User: The target is a tetratricopeptide repeat protein from Micromonospora, possibly just one domain of it.

Target sequence: MYTDEDKHGPSGQPVLAALHDLATAHRQAGHHQRAYHAYRHLADQLTVTAGPGAHPTLATQATLALVLRDLGHCGAARHLLADTITTHRRAHPHHPATARMLQHLNELRRHCADRGHNHPDIEFDAAENQRQHSQAGN

Starting minibinder: MIEELDKYIDKLSKSEAATLFELLEYIKKKKANKEDIKIIKKFLKKAKGKDPASKEDRKKVRDLLKEVLKEN

Predicted starting complex, target first:
Amino acid sequence: MYTDEDKHGPSGQPVLAALHDLATAHRQAGHHQRAYHAYRHLADQLTVTAGPGAHPTLATQATLALVLRDLGHCGAARHLLADTITTHRRAHPHHPATARMLQHLNELRRHCADRGHNHPDIEFDAAENQRQHSQAGN
Amino acid sequence: MIEELDKYIDKLSKSEAATLFELLEYIKKKKANKEDIKIIKKFLKKAKGKDPASKEDRKKVRDLLKEVLKEN
């Protein structure tokens, strides 16, 4: 992962730590849709409590991108991870997690290429989020 | 299963009870599975127990936990 779990702890913290454990447990069990929902909820809570540019927020978003890969959403996964890295490098220029995120982006690109999912989908990720919100609301 | 967890519920602090309540409400919205129940048990067993919550707050947590566990 991209974070020290104790550092996720300080800012509001027992519920956020429990949500992280929940998301991780679902991911390890292969329940990718439940893992997605839990990591998404955690990222939303961290955005509010720590800020959209805070390291724990961005680390959670990077993990969420890997869950999108697990769900087969390669384009969305690449887009989210690339955006997360851009923000993390700018906001945290000396943090070693940027290098690990880049390593995972390279692995993700190879994973997608091996399966024929090479389409650049930067605009699709934004449209995908809109469709999902509209359809879930119905 | 709730009987096994009562001793842990009885020692929850005010903040731990509030946290568990929020976690249980999240879990209830999505129908609990085995992983959810493992995390609930983990939280209860790790609770530090300083400044025990009121009887009212502990009852609220216990009642919500019963609802979550019934769906399994």
């Amino acid at each position: 992962m991209y974070t020290d779990e104790d550092k996720h702890g300080p800012s509001g913290q027992p519920v956020l730590a429990a949500l992280h454990d929940l998301a991780t447990a679902h991911r390890q069990a292969g329940h990718h849709q439940r893992a997605y929902h839990a990591y998404r909820h955690l990222a939303d809570q961290l955005t509010v409590t720590a800020g959209p540019g805070a390291h724990p927020t961005l680390a959670t978003q990077a993990t969420l991108a890997l869950v999108l890969r697990d769900l087969g959403h390669c384009g969305a996964a690449r887009h989210l991870l690339a955006d997360t890295i851009t923000t993390h490098r700018r906001a945290h220029p000396h943090h070693p997690a940027t290098a690990r995120m880049l390593q995972h982006l390279n692995e993700l690109r190879r994973h997608c290429a091996d399966r024929g999912h090479n389409h650049p989908d930067i605009e699709f990720d934004a449209a995908e989020n809109q469709r999902q919100h509209s359809q879930a609301g119905n | 299963m709730i009987e096994e967890l009562d001793k842990y519920i009885d020692k929850l602090s005010k903040s731990e009870a509030a946290t568990l309540f929020e976690l249980l409400e999240y879990i209830k919205k999505k129908k609990a599975n085995k992983e959810d129940i493992k995390i609930i048990k983990k939280f209860l067993k790790k609770a530090k127990g300083k400044d025990p919550a009121s009887k009212e707050d502990r009852k609220k947590v216990r009642d919500l936990l019963k609802e979550v566990l019934k769906e399994n």

Model: All structures and outcomes here are computed rather than measured, so real binding may differ.

User: The first design changes the binder from D to L at position 36, in helix 3. D36 packs on target L22, hydrogen-bonds to H26 and forms a salt bridge with R34. Is it correct to say that this variant is predicted to outperform the start?

Model: Incorrect; it is predicted to underperform badly, and the start remains the running best. No reliable pose emerges. Leucine can form neither polar link, which probably explains the loss.

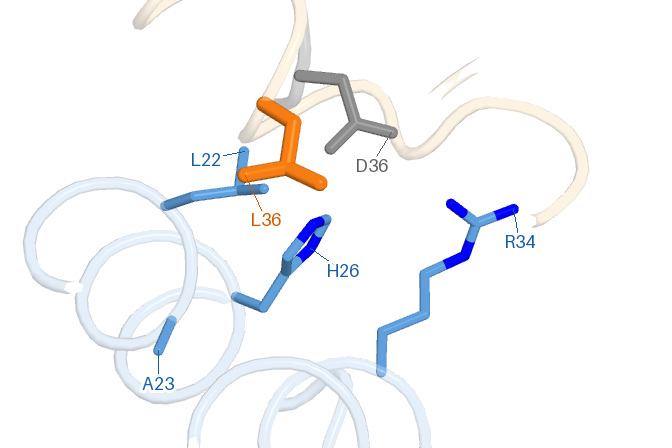
D to L at position 36, overlaid on the earlier pose near target L22, H26 and R34, with the old side chain gray, the new one orange and target residues blue. Here and below, any dashes link polar atoms that lie close in one sampled model; the text counts only contacts that most of the models share.

User: I'm curious whether N to G at position 33 plus F to M at position 43 gives firmer predicted binding. The binder's loop residue N33 hydrogen-bonds to target H31 and rests against R34, while F43 has no consistent target contact.

Model: No, predicted binding is much weaker, and the binder's placement becomes uncertain. Glycine may make the loop too flexible, or losing phenylalanine may unsettle the fold.

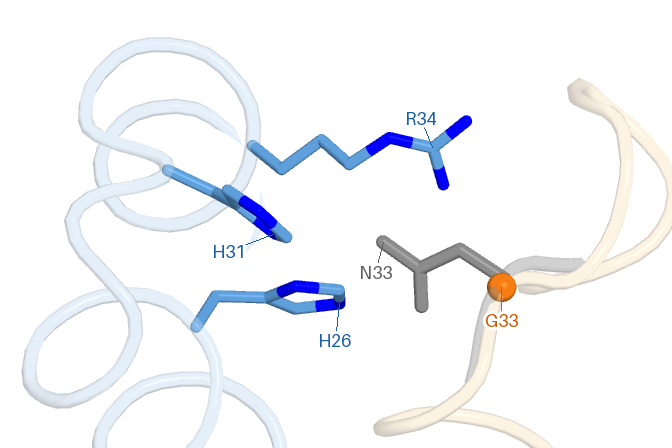
N to G at position 33, near target H26, H31 and R34.

User: Could L to Q at position 23 plus K to I at position 42 cost the binder some predicted grip? L23, in helix 2, touches target A18, and K42 pairs with target D21.

Model: Yes, the modelled grip loosens sharply, leaving no dependable pose. A hydrophobic contact turns polar and a charge pair goes, so either mutation could be responsible.

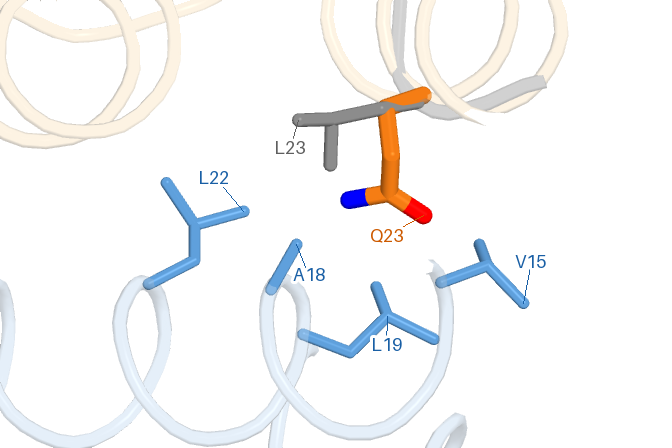
L to Q at position 23, overlaid on the earlier pose near target A18, L19 and L22.

User: Binder E22 grazes target V15, and I39, in helix 3, lies against target D21, L22 and A25. Is E to Q at position 22 plus I to V at position 39 expected to outperform the running best?

Model: Yes, it is predicted to bind better and becomes the running best. Q22 settles against target V15, and V39 keeps only L22. Binder I27 now meets L22 too, while K42 loses its salt bridge. Neutral glutamine may suit a nonpolar neighbour better than glutamate, though neither mutation is tried alone.

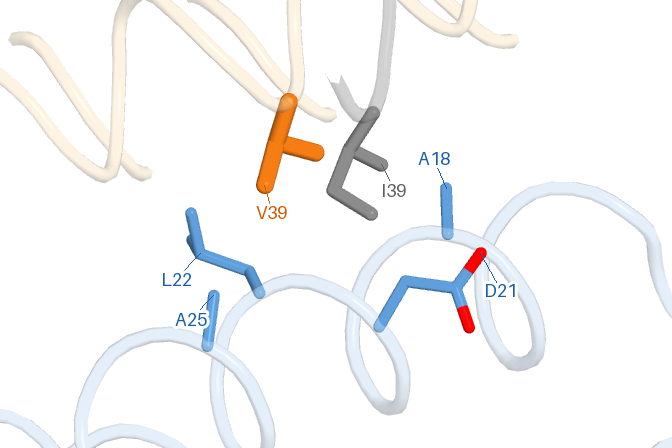
I to V at position 39, near target D21, L22 and A25.

User: Is I to F at position 27 plus A to P at position 32 predicted to leave the target more firmly bound? Binder I27 contacts target L22, and A32, in the loop, just brushes target R34.

Model: No, far less firmly in the prediction, with no clear docking position. Phenylalanine may crowd the interface, or proline may distort the loop.

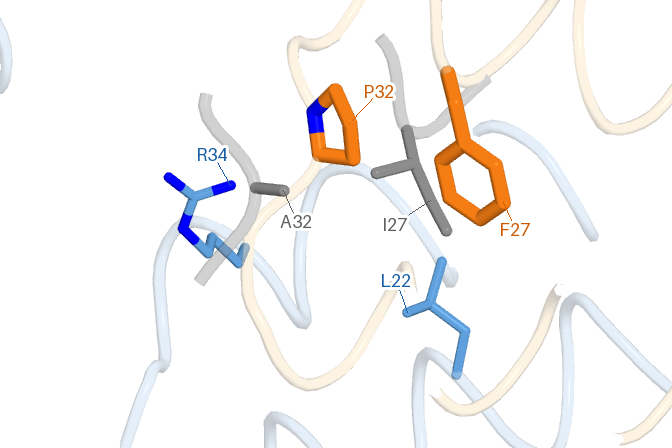
I to F at position 27 and A to P at position 32, near target L22 and R34.

User: Could V to F at position 39 loosen the modelled grip? Binder V39 touches only target L22.

Model: No, the predicted grip tightens, making this the running best. F39 covers target D21 as well as L22, although binder T19 loses target P14 and binder D36 loses L22. The broad ring probably fills this surface better than valine.

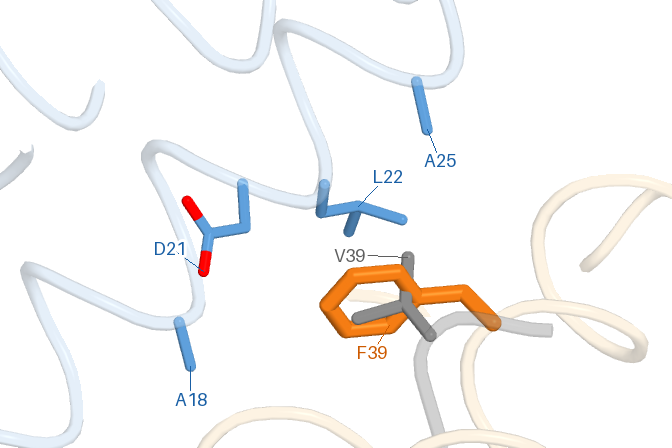
V to F at position 39, near target A18, D21, L22 and A25.

User: Is it correct to expect better predicted binding from E to G at position 35 plus D to N at position 36? Binder E35 lies against target H26 and A29, while D36 bonds to H26 and R34.

Model: Incorrect; it is expected to do far worse, and no trustworthy pose appears. Asparagine lacks the charge for a salt bridge, while glycine removes packing and may weaken helix 3. Both could contribute.

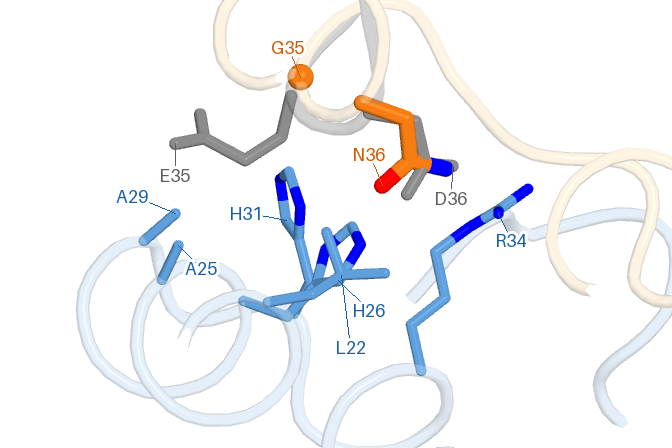
E to G at position 35 and D to N at position 36, overlaid on the earlier pose near target H26, A29 and R34.

User: I wonder whether K to R at position 46 makes computed binding firmer. K46, in the binder's helix 3, has no lasting target contact.

Model: No, predicted binding is about as firm, so the running best stays. R46 also makes no regular contact, and conserving the charge away from the interface presumably changes little.

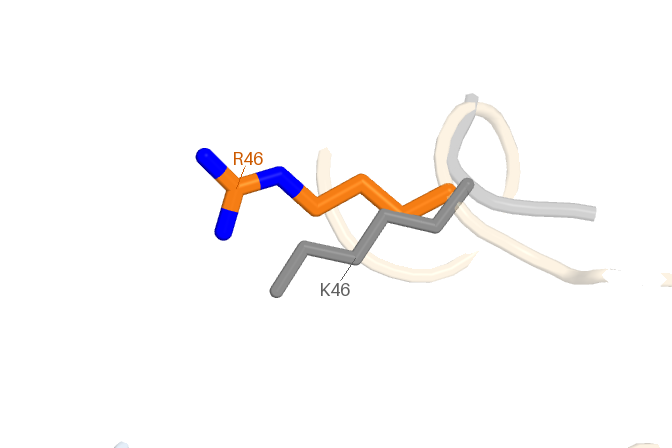
K to R at position 46, with no target residue close enough to draw.

User: Might L to A at position 23 plus F to M at position 39 cost some predicted grip? Binder L23 now only skims target L22, and F39 rests on D21 and L22.

Model: Yes, the computed grip loosens greatly, and the pose is unresolved. Shortening one side chain and replacing a rigid ring with a flexible chain may leave the hydrophobic patch poorly covered.

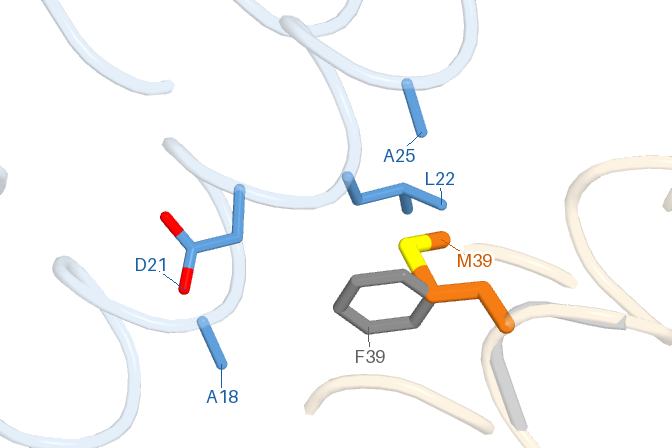
F to M at position 39, overlaid on the earlier pose near target D21 and L22.

User: Binder I27 and F39 both touch target L22, and F39 also meets D21. Is I to P at position 27 plus F to L at position 39 expected to beat the running best?

Model: No, it is predicted to fall far behind, without a credible pose. Proline probably disrupts helix 2, so this says little about leucine at position 39.

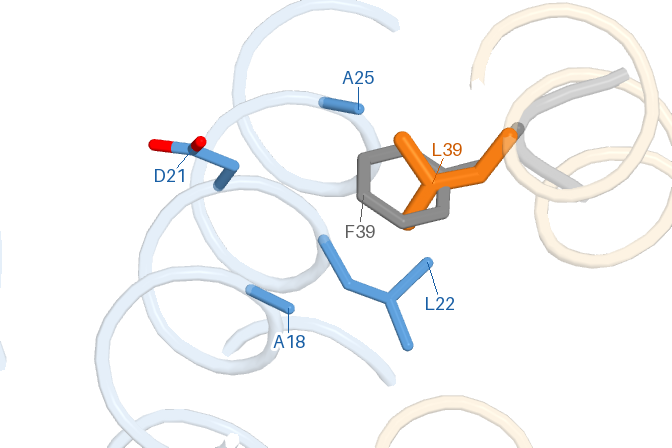
F to L at position 39, overlaid on the earlier pose near target D21 and L22.

User: I'd like to know whether the design with Q to L at position 22 plus K to A at position 30 is predicted to bind more firmly. Binder Q22 touches target V15. K30 packs against and hydrogen-bonds to target H37, and its backbone bonds to R34.

Model: No, much less firmly, according to the prediction. The new leucine still touches V15 and A30 keeps the backbone bond, but the H37 contacts vanish, as does binder N33's bond to target H31. Losing lysine's reach is a plausible but unisolated cause.

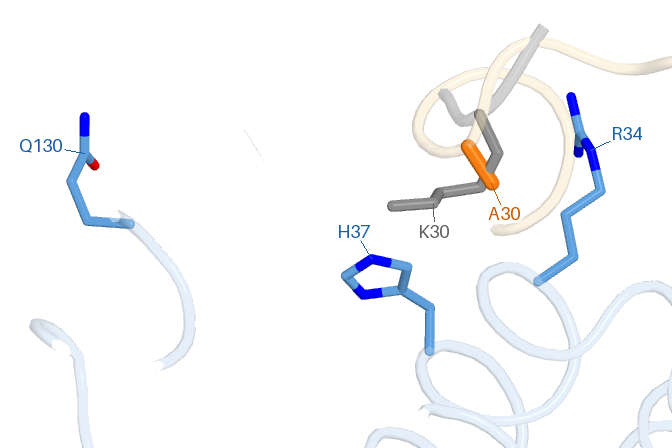
K to A at position 30, near target R34 and H37.

User: Could K to E at position 34 plus F to W at position 39 weaken the modelled hold? Binder K34 has no stable target contact, while F39 sits on target D21 and L22.

Model: No, the predicted hold strengthens, and this becomes the running best. W39 keeps both contacts, reaches target A18 and hydrogen-bonds to D21, while E34 makes no steady contact. Tryptophan's larger ring and its NH donor plausibly help, though the charge reversal may matter too.

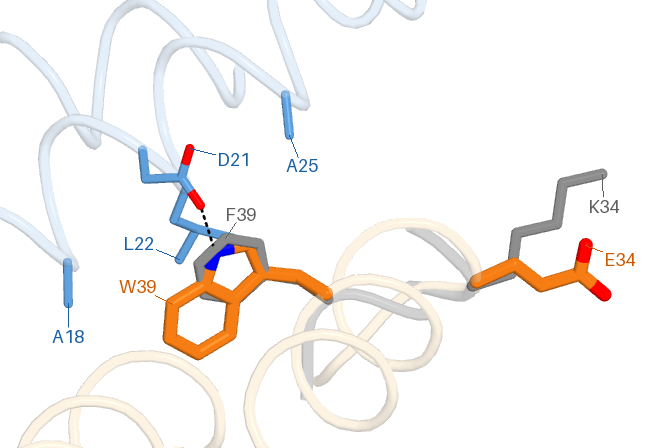
F to W at position 39 and K to E at position 34, near target A18, D21 and L22.

User: Is it correct that D to L at position 36 is expected to improve on the current running best? Binder D36 still hydrogen-bonds to target H26 and pairs with R34.

Model: Incorrect; predicted binding is again far worse, with no convincing pose. The added packing elsewhere apparently cannot replace these polar links.

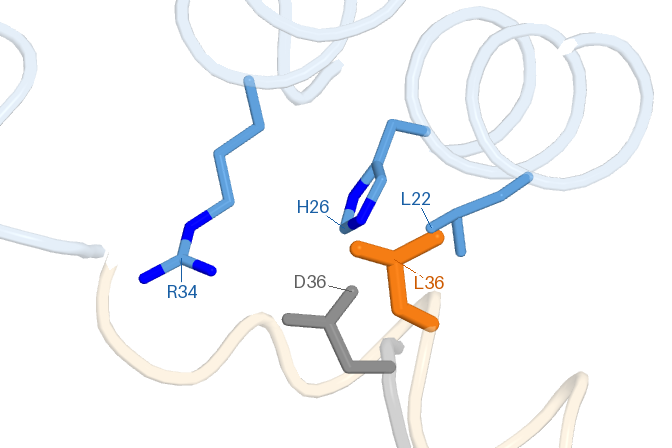
D to L at position 36, overlaid on the earlier pose near target H26 and R34.

User: I'm curious whether E to V at position 35 plus W to F at position 39 firms up predicted binding. Binder E35 contacts target H26 and A29, and W39 spans A18, D21 and L22.

Model: No, modelled binding is about as firm, so neither mutation is kept. V35 touches target A25 and H26, while F39 gives up A18 and the hydrogen bond to D21. Valine may offset that loss, or tryptophan's advantage may be small.

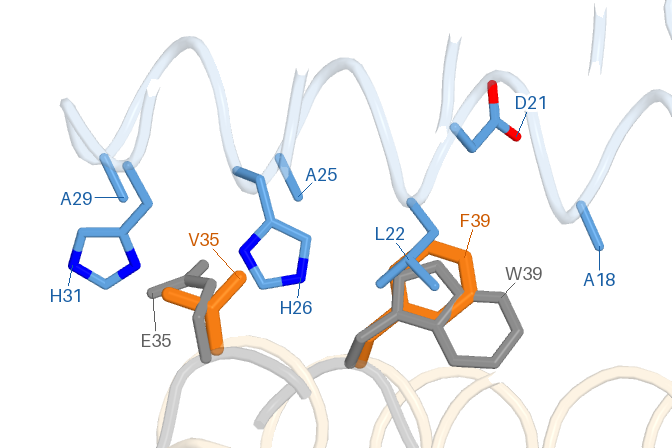
E to V at position 35 and W to F at position 39, near target D21, L22, A25 and H26.

User: Could Y to E at position 26 plus L to M at position 65 cost some computed grip? Binder Y26 nestles among target L19, L22, H37, A38 and H41, hydrogen-bonding to H37 and the A38 backbone. L65, in helix 4, makes no persistent target contact.

Model: Yes, the expected grip loosens drastically, and the pose becomes unreliable. Putting a charge in place of such a well-surrounded ring is the likelier cause, though methionine could affect the fold.

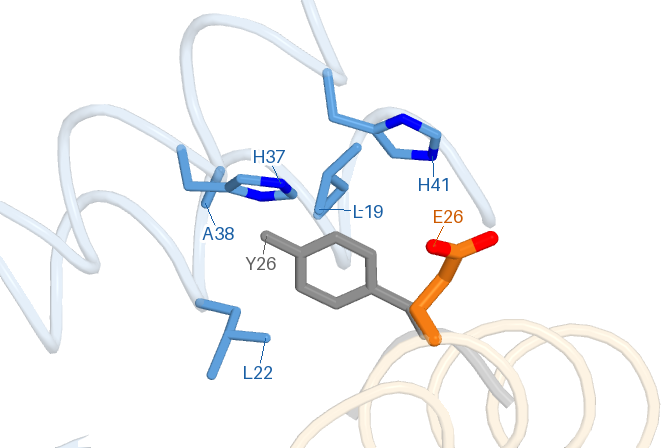
Y to E at position 26, overlaid on the earlier pose near target L19, L22, H37, A38 and H41.

User: Binder N33 leans on target R34, and E35 on H26 and A29. Is N to L at position 33 plus E to Y at position 35 expected to outperform the running best?

Model: No, it is predicted to underperform by a wide margin. L33 keeps target R34, and Y35 adds contacts with A25 and H31, including a hydrogen bond to the A25 backbone. Binder W39 loses its packing against target D21, but the contacts hardly explain so large a drop.

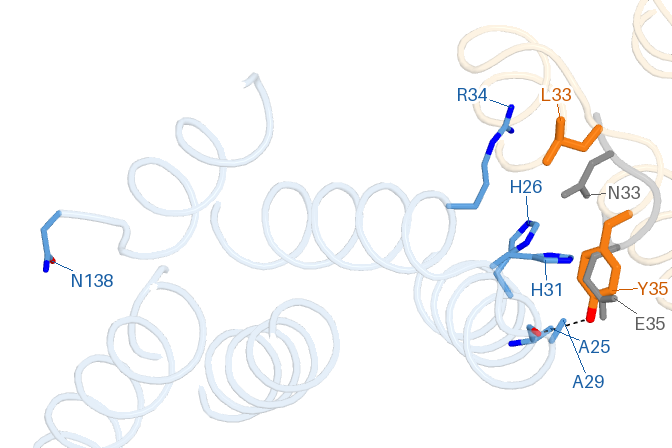
N to L at position 33 and E to Y at position 35, near target A25, H26, A29, H31 and R34.

User: Does N to A at position 33 alone give firmer modelled binding? That binder asparagine rests against target R34.

Model: No, predicted binding is much the same, and the running best stands. A33 still touches R34, suggesting that the amide is dispensable here.

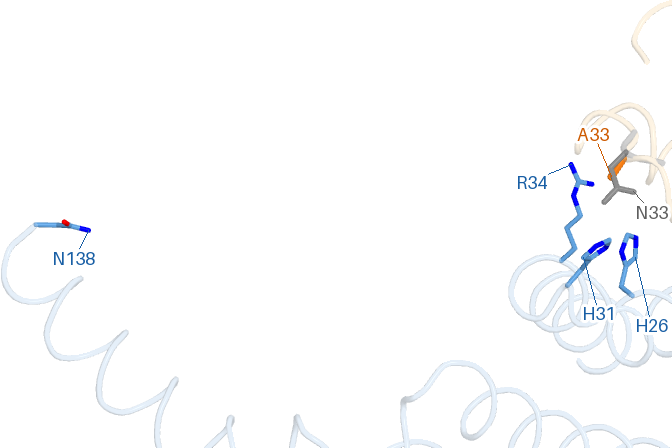
N to A at position 33, near target H26, H31 and R34.

User: Might E to K at position 35 plus W to E at position 39 loosen the computed grip? Binder E35 touches target H26 and A29, and W39 covers A18, D21 and L22.

Model: Yes, the predicted grip loosens severely, with no well-defined pose. E39 removes the ring and may repel target D21, while K35 may be unwelcome near the target's histidines and R34.

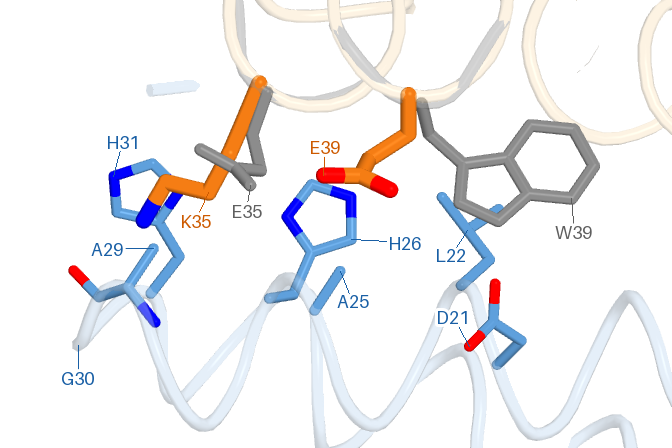
E to K at position 35 and W to E at position 39, overlaid on the earlier pose near target D21, L22 and H26.

User: Is it correct to expect a gain from S to L at position 15 plus D to E at position 36? Binder S15, in helix 2, scarcely meets target P14, and D36 bonds to H26 and R34.

Model: Incorrect; predicted binding is far worse. L15 packs against target P14, and E36 keeps both polar links while adding packing on H26. However, binder K30 loses its backbone bond to R34, and W39 its packing on D21. Either larger side chain may nudge the binder out of place.

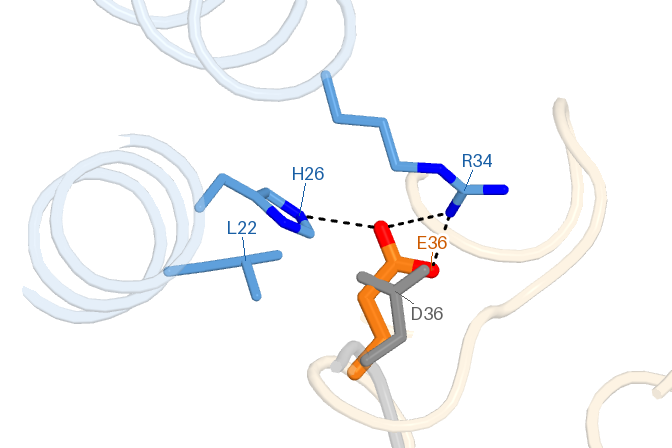
D to E at position 36, near target L22, H26 and R34.

User: Which design is best overall?

Model: It is the one carrying E to Q at position 22, K to E at position 34 and I to W at position 39. It is predicted to bind far better than the start, with a confidently modelled interface.

Its sequence: MIEELDKYIDKLSKSEAATLFQLLEYIKKKKANEEDIKWIKKFLKKAKGKDPASKEDRKKVRDLLKEVLKEN

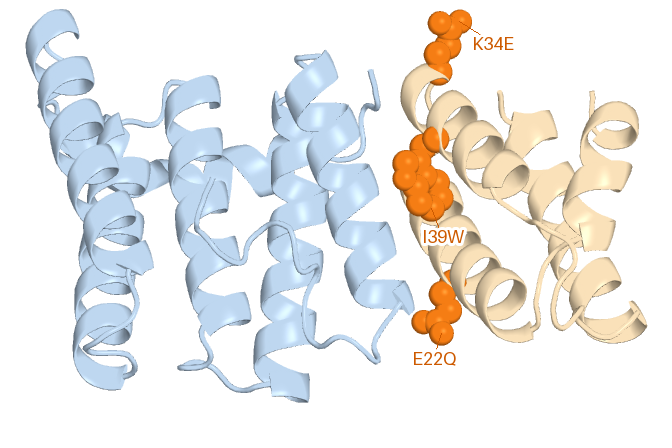
The whole final complex, with the target pale blue, the binder pale orange and side chains that differ from the start as orange spheres.

User: What does this target want from a binder?

Model: The predictions favor hydrophobic coverage around target A18, L19 and L22, supplied by binder L23, I27 and an aromatic residue at position 39, either tryptophan or phenylalanine. Binder Y26 combines packing with hydrogen bonds to target H37 and A38, while T19 and Q22 cover target V15.

Beside that patch, they favor aspartate at binder position 36, linking target H26 and R34, with the backbones of binder K30 and K31 also holding R34. Binder position 33 tolerates alanine, position 46 arginine, and position 35 valine, at least alongside F39.

The clearest thing to avoid is leucine at position 36. With less certainty, because those mutations come in pairs, the predictions also disfavor other replacements of D36, negative charge at positions 26 and 39, smaller or polar residues at 23, trimming K30, and proline or glycine around the contacting loop and helices.